User: A histidine sits on one of the helices of my target, a DUF1832 domain-containing protein from Exiguobacterium, and a phenylalanine from my nanobody lies against it. What surrounds that contact?

The target sequence is: MDSKGIKLSQISKNRIDTIIGHIEHYVPKDTRPFVVKLSLMHGIENHSVSSVLPTELSSSAWEMGSIINGNDYLLAKHLIINELQKEIDDEKIIRDHMKRFIELGVKDIASLLESDDAIFEEEFLIKLLSV

The starting nanobody is: QVKLEESGGGLVQAGGSLRLSCAASGSTSSINFMGWFRQAPGKEREFVADISVKTGRTYYADSVKGRFTIYRDNYKNTVYLQMNSLKPEDTAVYYCNAYVPERFQDYWGQGTQVTVSS

Expert: That histidine, H42, belongs to a site made of helices and loops. The binder's CDR3 meets the helical part, with F104 against target H42, N46, D108 and L112, and Y99 against K107, D108 and S111. Binder framework residues F37, R45, F47 and W108 cover the target loop around V52 and P54. Numbering is sequential along each chain rather than by an antibody scheme. Every structure and binding outcome here comes from a computed model of the interface, not from measurement.

User: What does F33->L/Q105->S do, in the binder's CDR1 and CDR3?

Expert: This variant is a better predicted binder and becomes the baseline. F33 only grazes target R15, K107, S111 and E114, and leucine keeps those light contacts apart from E114. Position 105 has no lasting contact before or after. Elsewhere, binder P101 now rests on target S111 and binder D106 forms a salt bridge with K107, while binder D62 leaves S58. Smaller side chains may let CDR3 settle, but neither substitution can be credited separately.

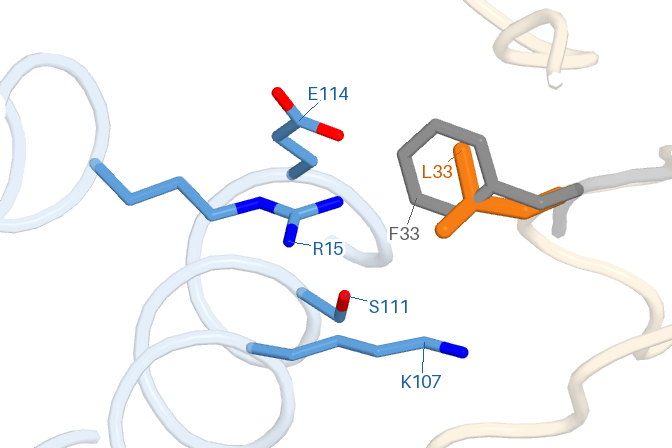
F33->L is shown near target R15, K107, S111 and E114, with the old side chain gray, the new one orange and the target's residues blue. Each close-up shows one of several predicted models, with close polar atoms joined by dashes; the text goes by what most predictions agree on, which may be fewer bonds.

User: What about F104->L, in CDR3?

Expert: It is predicted to destabilize the complex greatly. In the baseline, F104 nestles against target H42, N46, D108, L112 and V131, whereas the leucine variant has no reliable placement. Leucine is also hydrophobic, so the spot probably needs the size and flat face of the ring.

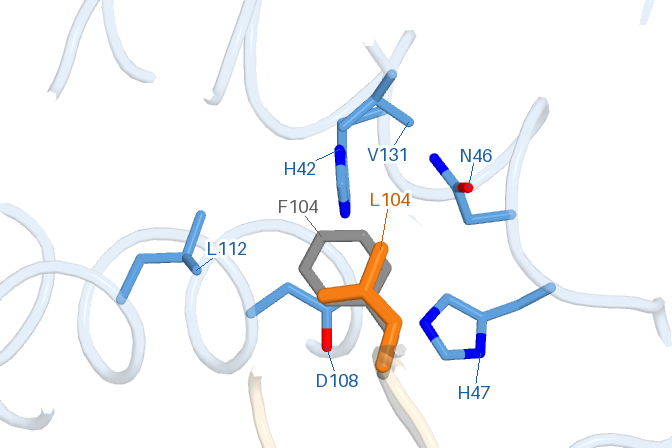
F104->L is overlaid on the baseline pose among target H42, N46, H47, D108, L112 and V131.

User: And D50->E/F104->Q, in CDR2 and CDR3?

Expert: That is a far poorer predicted binder, and its position on the target is uncertain. Binder D50 forms a salt bridge with target R15, and glutamate keeps the charge but reaches farther. Glutamine replaces the ring at 104 with a flexible polar chain. Either could be responsible.

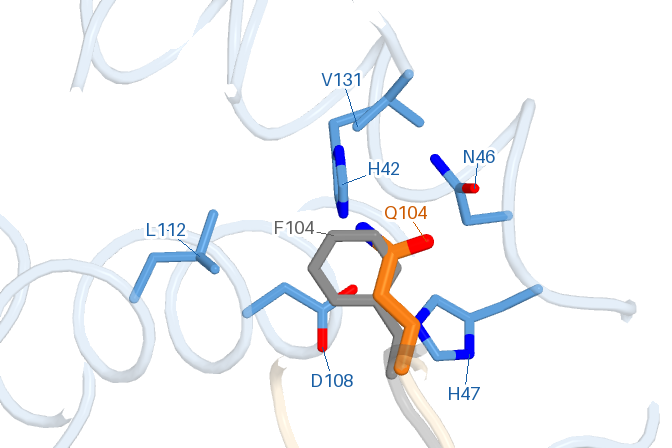
F104->Q is overlaid on the baseline pose among target H42, N46, H47, D108, L112 and V131.

User: How does N32->D in CDR1 fare?

Expert: The prediction is a much less stable complex. Binder N32 hydrogen-bonds to target S111, and with aspartate no dependable pose emerges. The shape hardly changes, so a likely cause is the new negative charge near target E114.

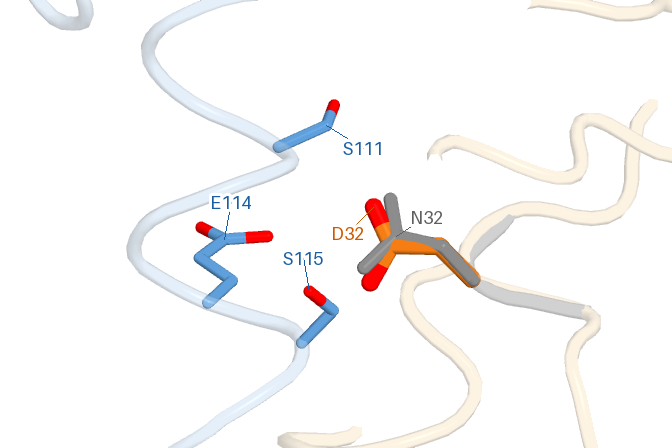
N32->D is overlaid on the baseline pose beside target S111, E114 and S115.

User: What happens with D106->F in CDR3?

Expert: It makes a poorer predicted binder. The salt bridge from D106 to target K107 is gone, and the nanobody docks differently, with the phenylalanine against target M41, D72, L75, A76 and L79. That largely hydrophobic patch suits a ring, but apparently does not make up for the original arrangement.

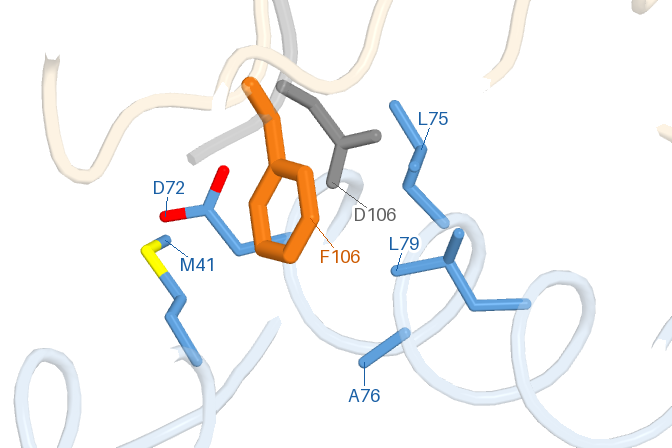
D106->F is shown by target M41, D72, L75, A76 and L79, with the old binder superposed on the new pose.

User: How about R57->K/Y99->F, in CDR2 and CDR3?

Expert: Together they are predicted to destabilize the complex severely, leaving no trustworthy pose. Binder R57 pairs with target E114, and lysine keeps the charge with a different reach and geometry. Y99 lies on target K107 and S111 and hydrogen-bonds to D108, and phenylalanine lacks its hydroxyl. This variant cannot separate the two effects.

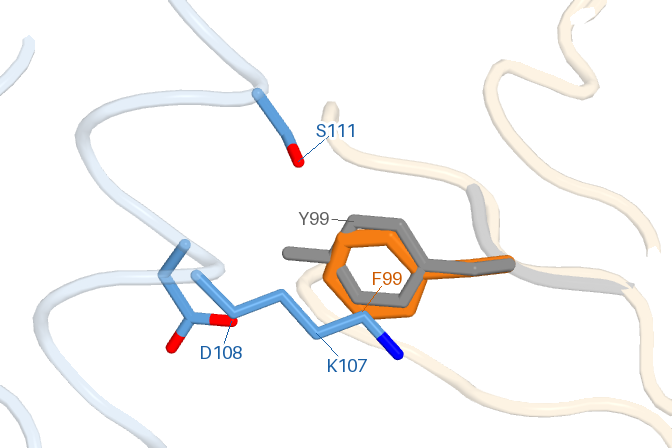
Y99->F is overlaid on the baseline pose beside target K107, D108 and S111.

User: What comes of F104->Y/D106->N, both in CDR3?

Expert: Predicted binding is far poorer, with no clear docking position. Tyrosine adds a hydroxyl to the ring that sits by target H42 and L112, while asparagine removes the charge that pairs with target K107. Both disturb existing contacts, so the cause is ambiguous.

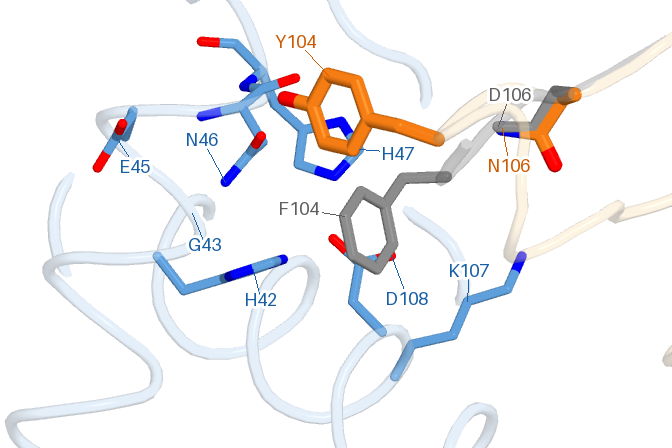
F104->Y/D106->N is overlaid on the baseline pose near target H42, G43, E45, N46, H47, K107 and D108.

User: And Y99->N/D106->G, in the same loop?

Expert: This pair is predicted to destabilize the complex sharply. Asparagine is probably too short to reproduce Y99's packing on target K107 and S111 or its hydrogen bond to D108, and glycine has no side chain to offer K107. The model finds no convincing pose, and the blame cannot be divided.

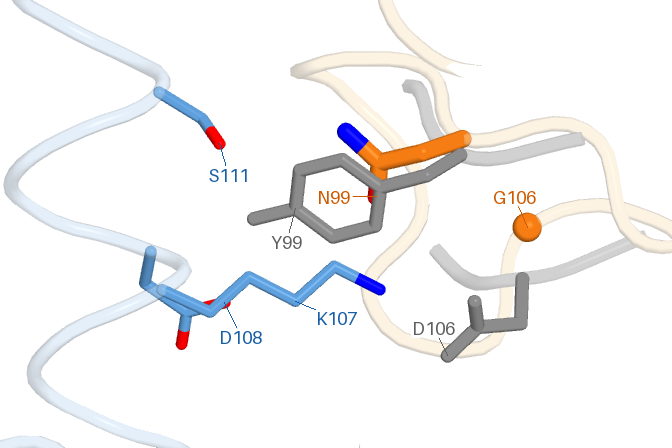
Y99->N/D106->G is overlaid on the baseline pose beside target K107, D108 and S111.

User: What does D106->W give?

Expert: It gives a much poorer predicted binder. The bridge to target K107 is lost and the pose changes, putting tryptophan against target K37, M41, D72, L75, A76 and L79. Both aromatics tried here find that patch, and both fall short of the aspartate. The contacts do not explain why tryptophan fares worse than phenylalanine.

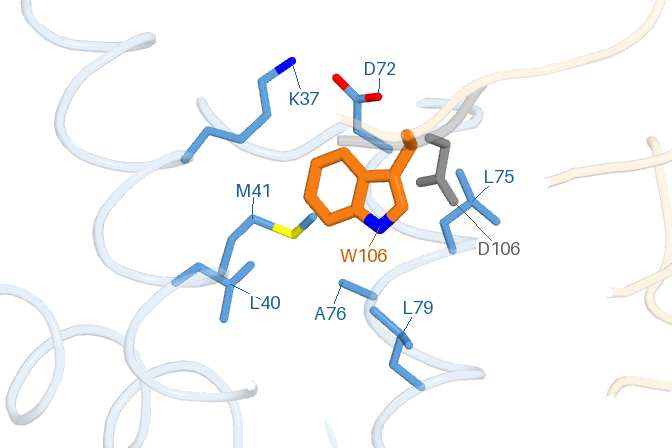
D106->W is shown by target K37, L40, M41, D72, L75, A76 and L79, with the old binder superposed on the new pose.

User: What about F104->Y alone?

Expert: By itself it is predicted to destabilize the complex greatly. The fit against target H42, N46, D108, L112 and V131 gives way to an uncertain pose, so the hydroxyl may be crowded or buried without a partner. This substitution could account for the F104->Y/D106->N result, which therefore says little about asparagine at 106.

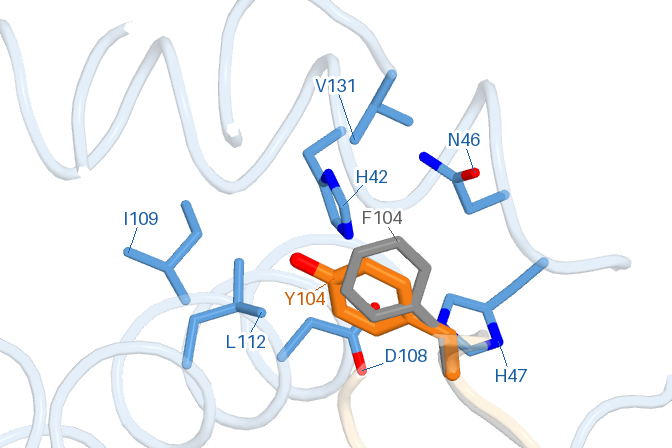
F104->Y is overlaid on the baseline pose among target H42, N46, H47, D108, I109, L112 and V131.

User: How does K54->L in CDR2 compare?

Expert: Predicted stability is essentially unchanged, and the baseline stays. K54 hydrogen-bonds to the backbone of target E114, whereas leucine only brushes that residue. The bond seems to contribute little, perhaps because water competes for it at the edge of the interface.

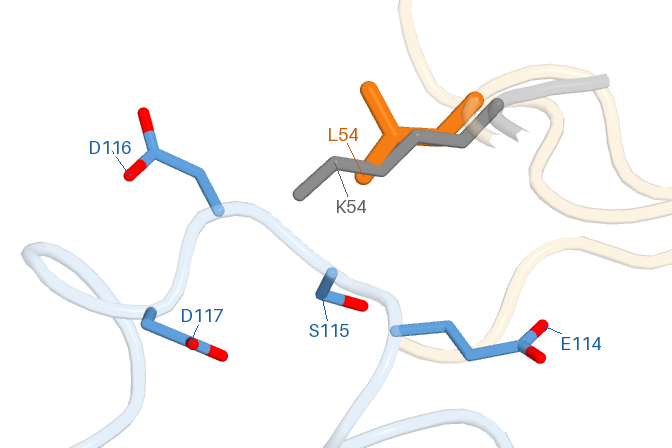
K54->L is shown beside target E114, S115, D116 and D117.

User: And D50->S, in CDR2?

Expert: The variant is a far poorer predicted binder. Serine is polar but shorter and neutral, so it cannot keep the salt bridge with target R15, and no reliable pose remains. As a lone substitution, it suggests that this charge pair helps anchor the nanobody.

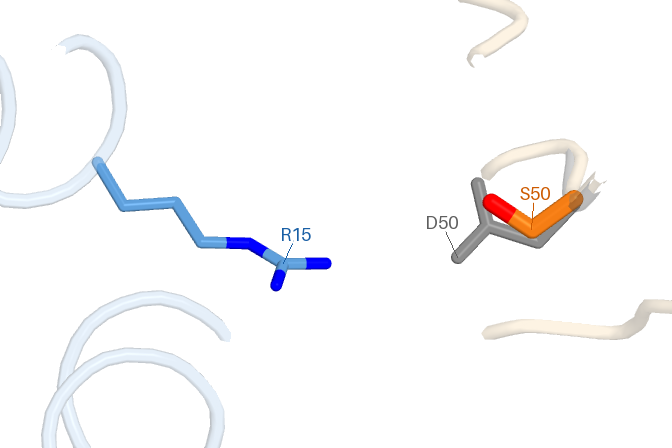
D50->S is overlaid on the baseline pose next to target R15.

User: What is the result of S52->H/F104->V, in CDR2 and CDR3?

Expert: A large destabilization is predicted, with the nanobody's placement unresolved. Binder S52 only skims target E114, and histidine adds bulk there. Valine is much smaller than the ring it replaces by target H42 and L112. The other results at 104 make valine a likely cause, but histidine's effect is not isolated.

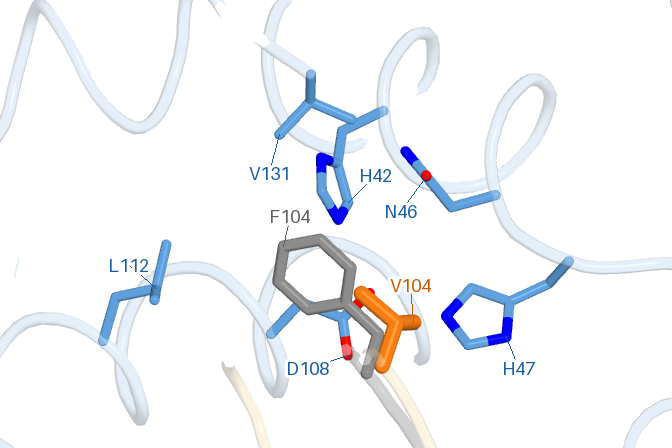
F104->V is overlaid on the baseline pose among target H42, N46, H47, D108, L112 and V131.

User: What does P101->A in CDR3 do?

Expert: It is predicted to stabilize the complex, and joins F33->L/Q105->S in the baseline. Proline touches target S111, while alanine reaches both S111 and L112. Releasing proline's backbone constraint may let the loop sit closer to the helix. Binder Y59 also gains contact with target N14, and binder N32 loses its hydrogen bond to S111. That bond thus looks dispensable, which fits charge being the trouble with N32->D.

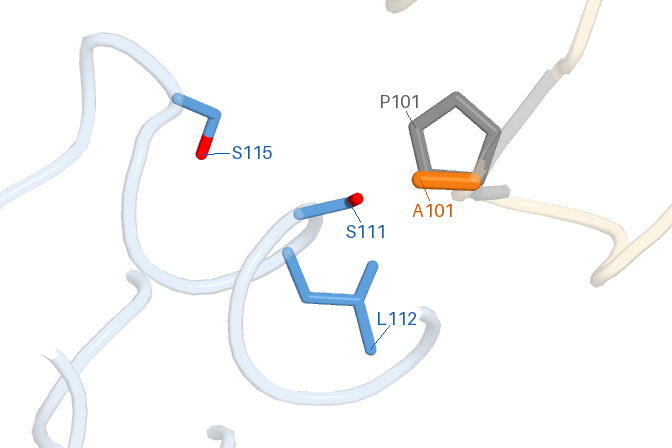
P101->A is shown beside target S111, L112 and S115.

User: How about Y59->F/Y99->F, in CDR2 and CDR3?

Expert: This is a much poorer predicted binder, lacking a dependable pose. Y59 lies against target I11, N14 and R15, and Y99 against K107, D108 and S111. Both rings remain, but their hydroxyls go, and with them Y99's hydrogen bond to D108. That bond is a plausible cause, though Y59 may contribute.

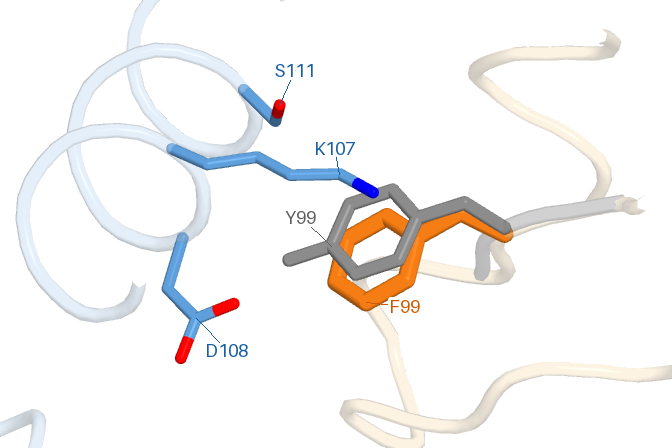
Y99->F is overlaid on the baseline pose beside target K107, D108 and S111.

User: And Y99->F/A101->P, both in CDR3?

Expert: The complex is predicted to be heavily destabilized, with no convincing pose. The substitutions remove the hydroxyl that bonds to target D108 and the alanine that rests on S111 and L112. Restoring proline makes this the previous baseline plus Y99->F alone. Since that baseline has a defined pose, the comparison points to the missing hydroxyl.

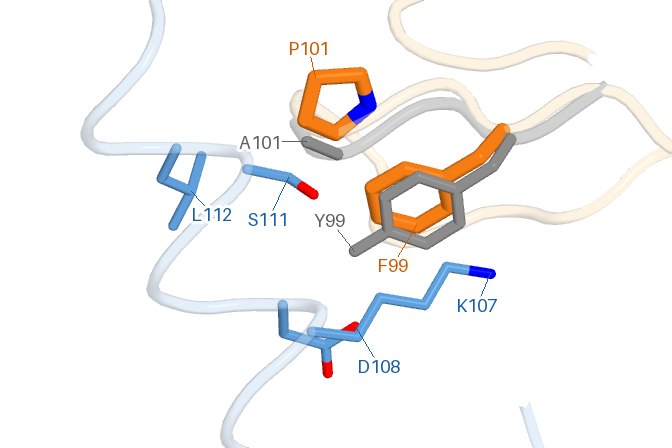
Y99->F/A101->P is overlaid on the baseline pose beside target K107, D108, S111 and L112.

User: What about D50->G, in CDR2?

Expert: Glycine makes a far poorer predicted binder. Nothing at 50 can now pair with target R15, and the pose becomes uncertain. Added backbone flexibility might matter, but the similar result with serine suggests the lost carboxylate is the common cause.

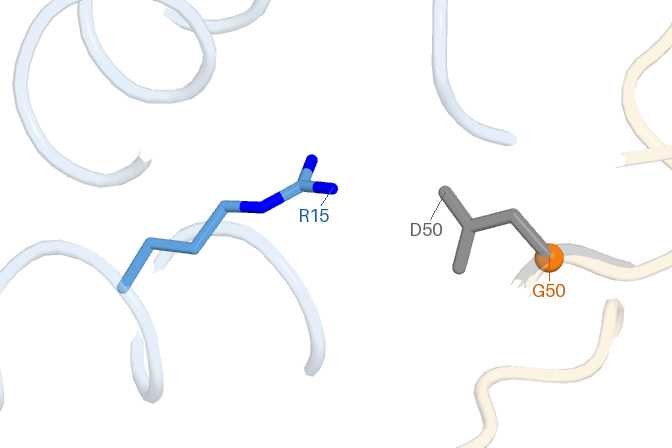
D50->G is overlaid on the baseline pose next to target R15.

User: Which design comes out best overall?

Expert: The one carrying F33->L/P101->A/Q105->S is a far better predicted binder than the start, and its interface is modelled with confidence.

Its sequence is: QVKLEESGGGLVQAGGSLRLSCAASGSTSSINLMGWFRQAPGKEREFVADISVKTGRTYYADSVKGRFTIYRDNYKNTVYLQMNSLKPEDTAVYYCNAYVAERFSDYWGQGTQVTVSS

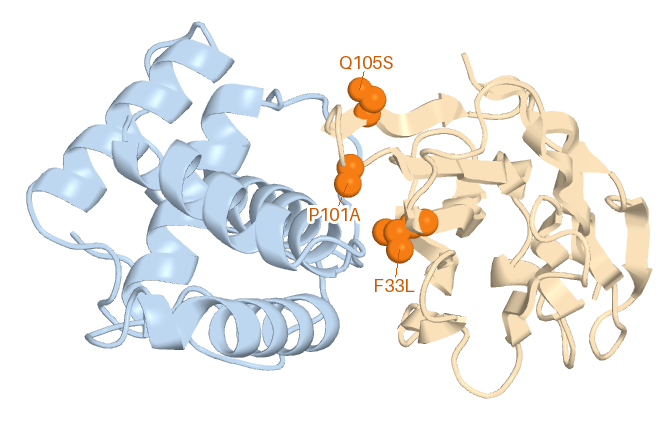
The whole final complex is shown with the target pale blue, the binder pale orange and the side chains that differ from the start as orange spheres.

User: So what does this target want from a binder?

Expert: The predictions favor phenylalanine at binder 104 against target H42, N46, D108 and L112, tyrosine at 99 to hydrogen-bond with D108, and aspartate at 50 to pair with R15. They also favor aspartate at 106, facing K107, over a large aromatic. Alanine is preferred to proline at 101, and leucine at 33 with serine at 105 is favored as a pair. Position 54 tolerates leucine.

Binder R57 pairs with target E114 and Y59 covers I11, N14 and R15, though neither is varied alone. The framework packing around target V52 and P54 and the bridge from binder E44 to target R100 persist but are untested.

The predictions argue against a negative charge at 32, a smaller or hydroxyl-bearing side chain at 104, and losing the hydroxyl at 99 or the carboxylate at 50. At those positions, even a change that looks conservative can carry a large predicted cost.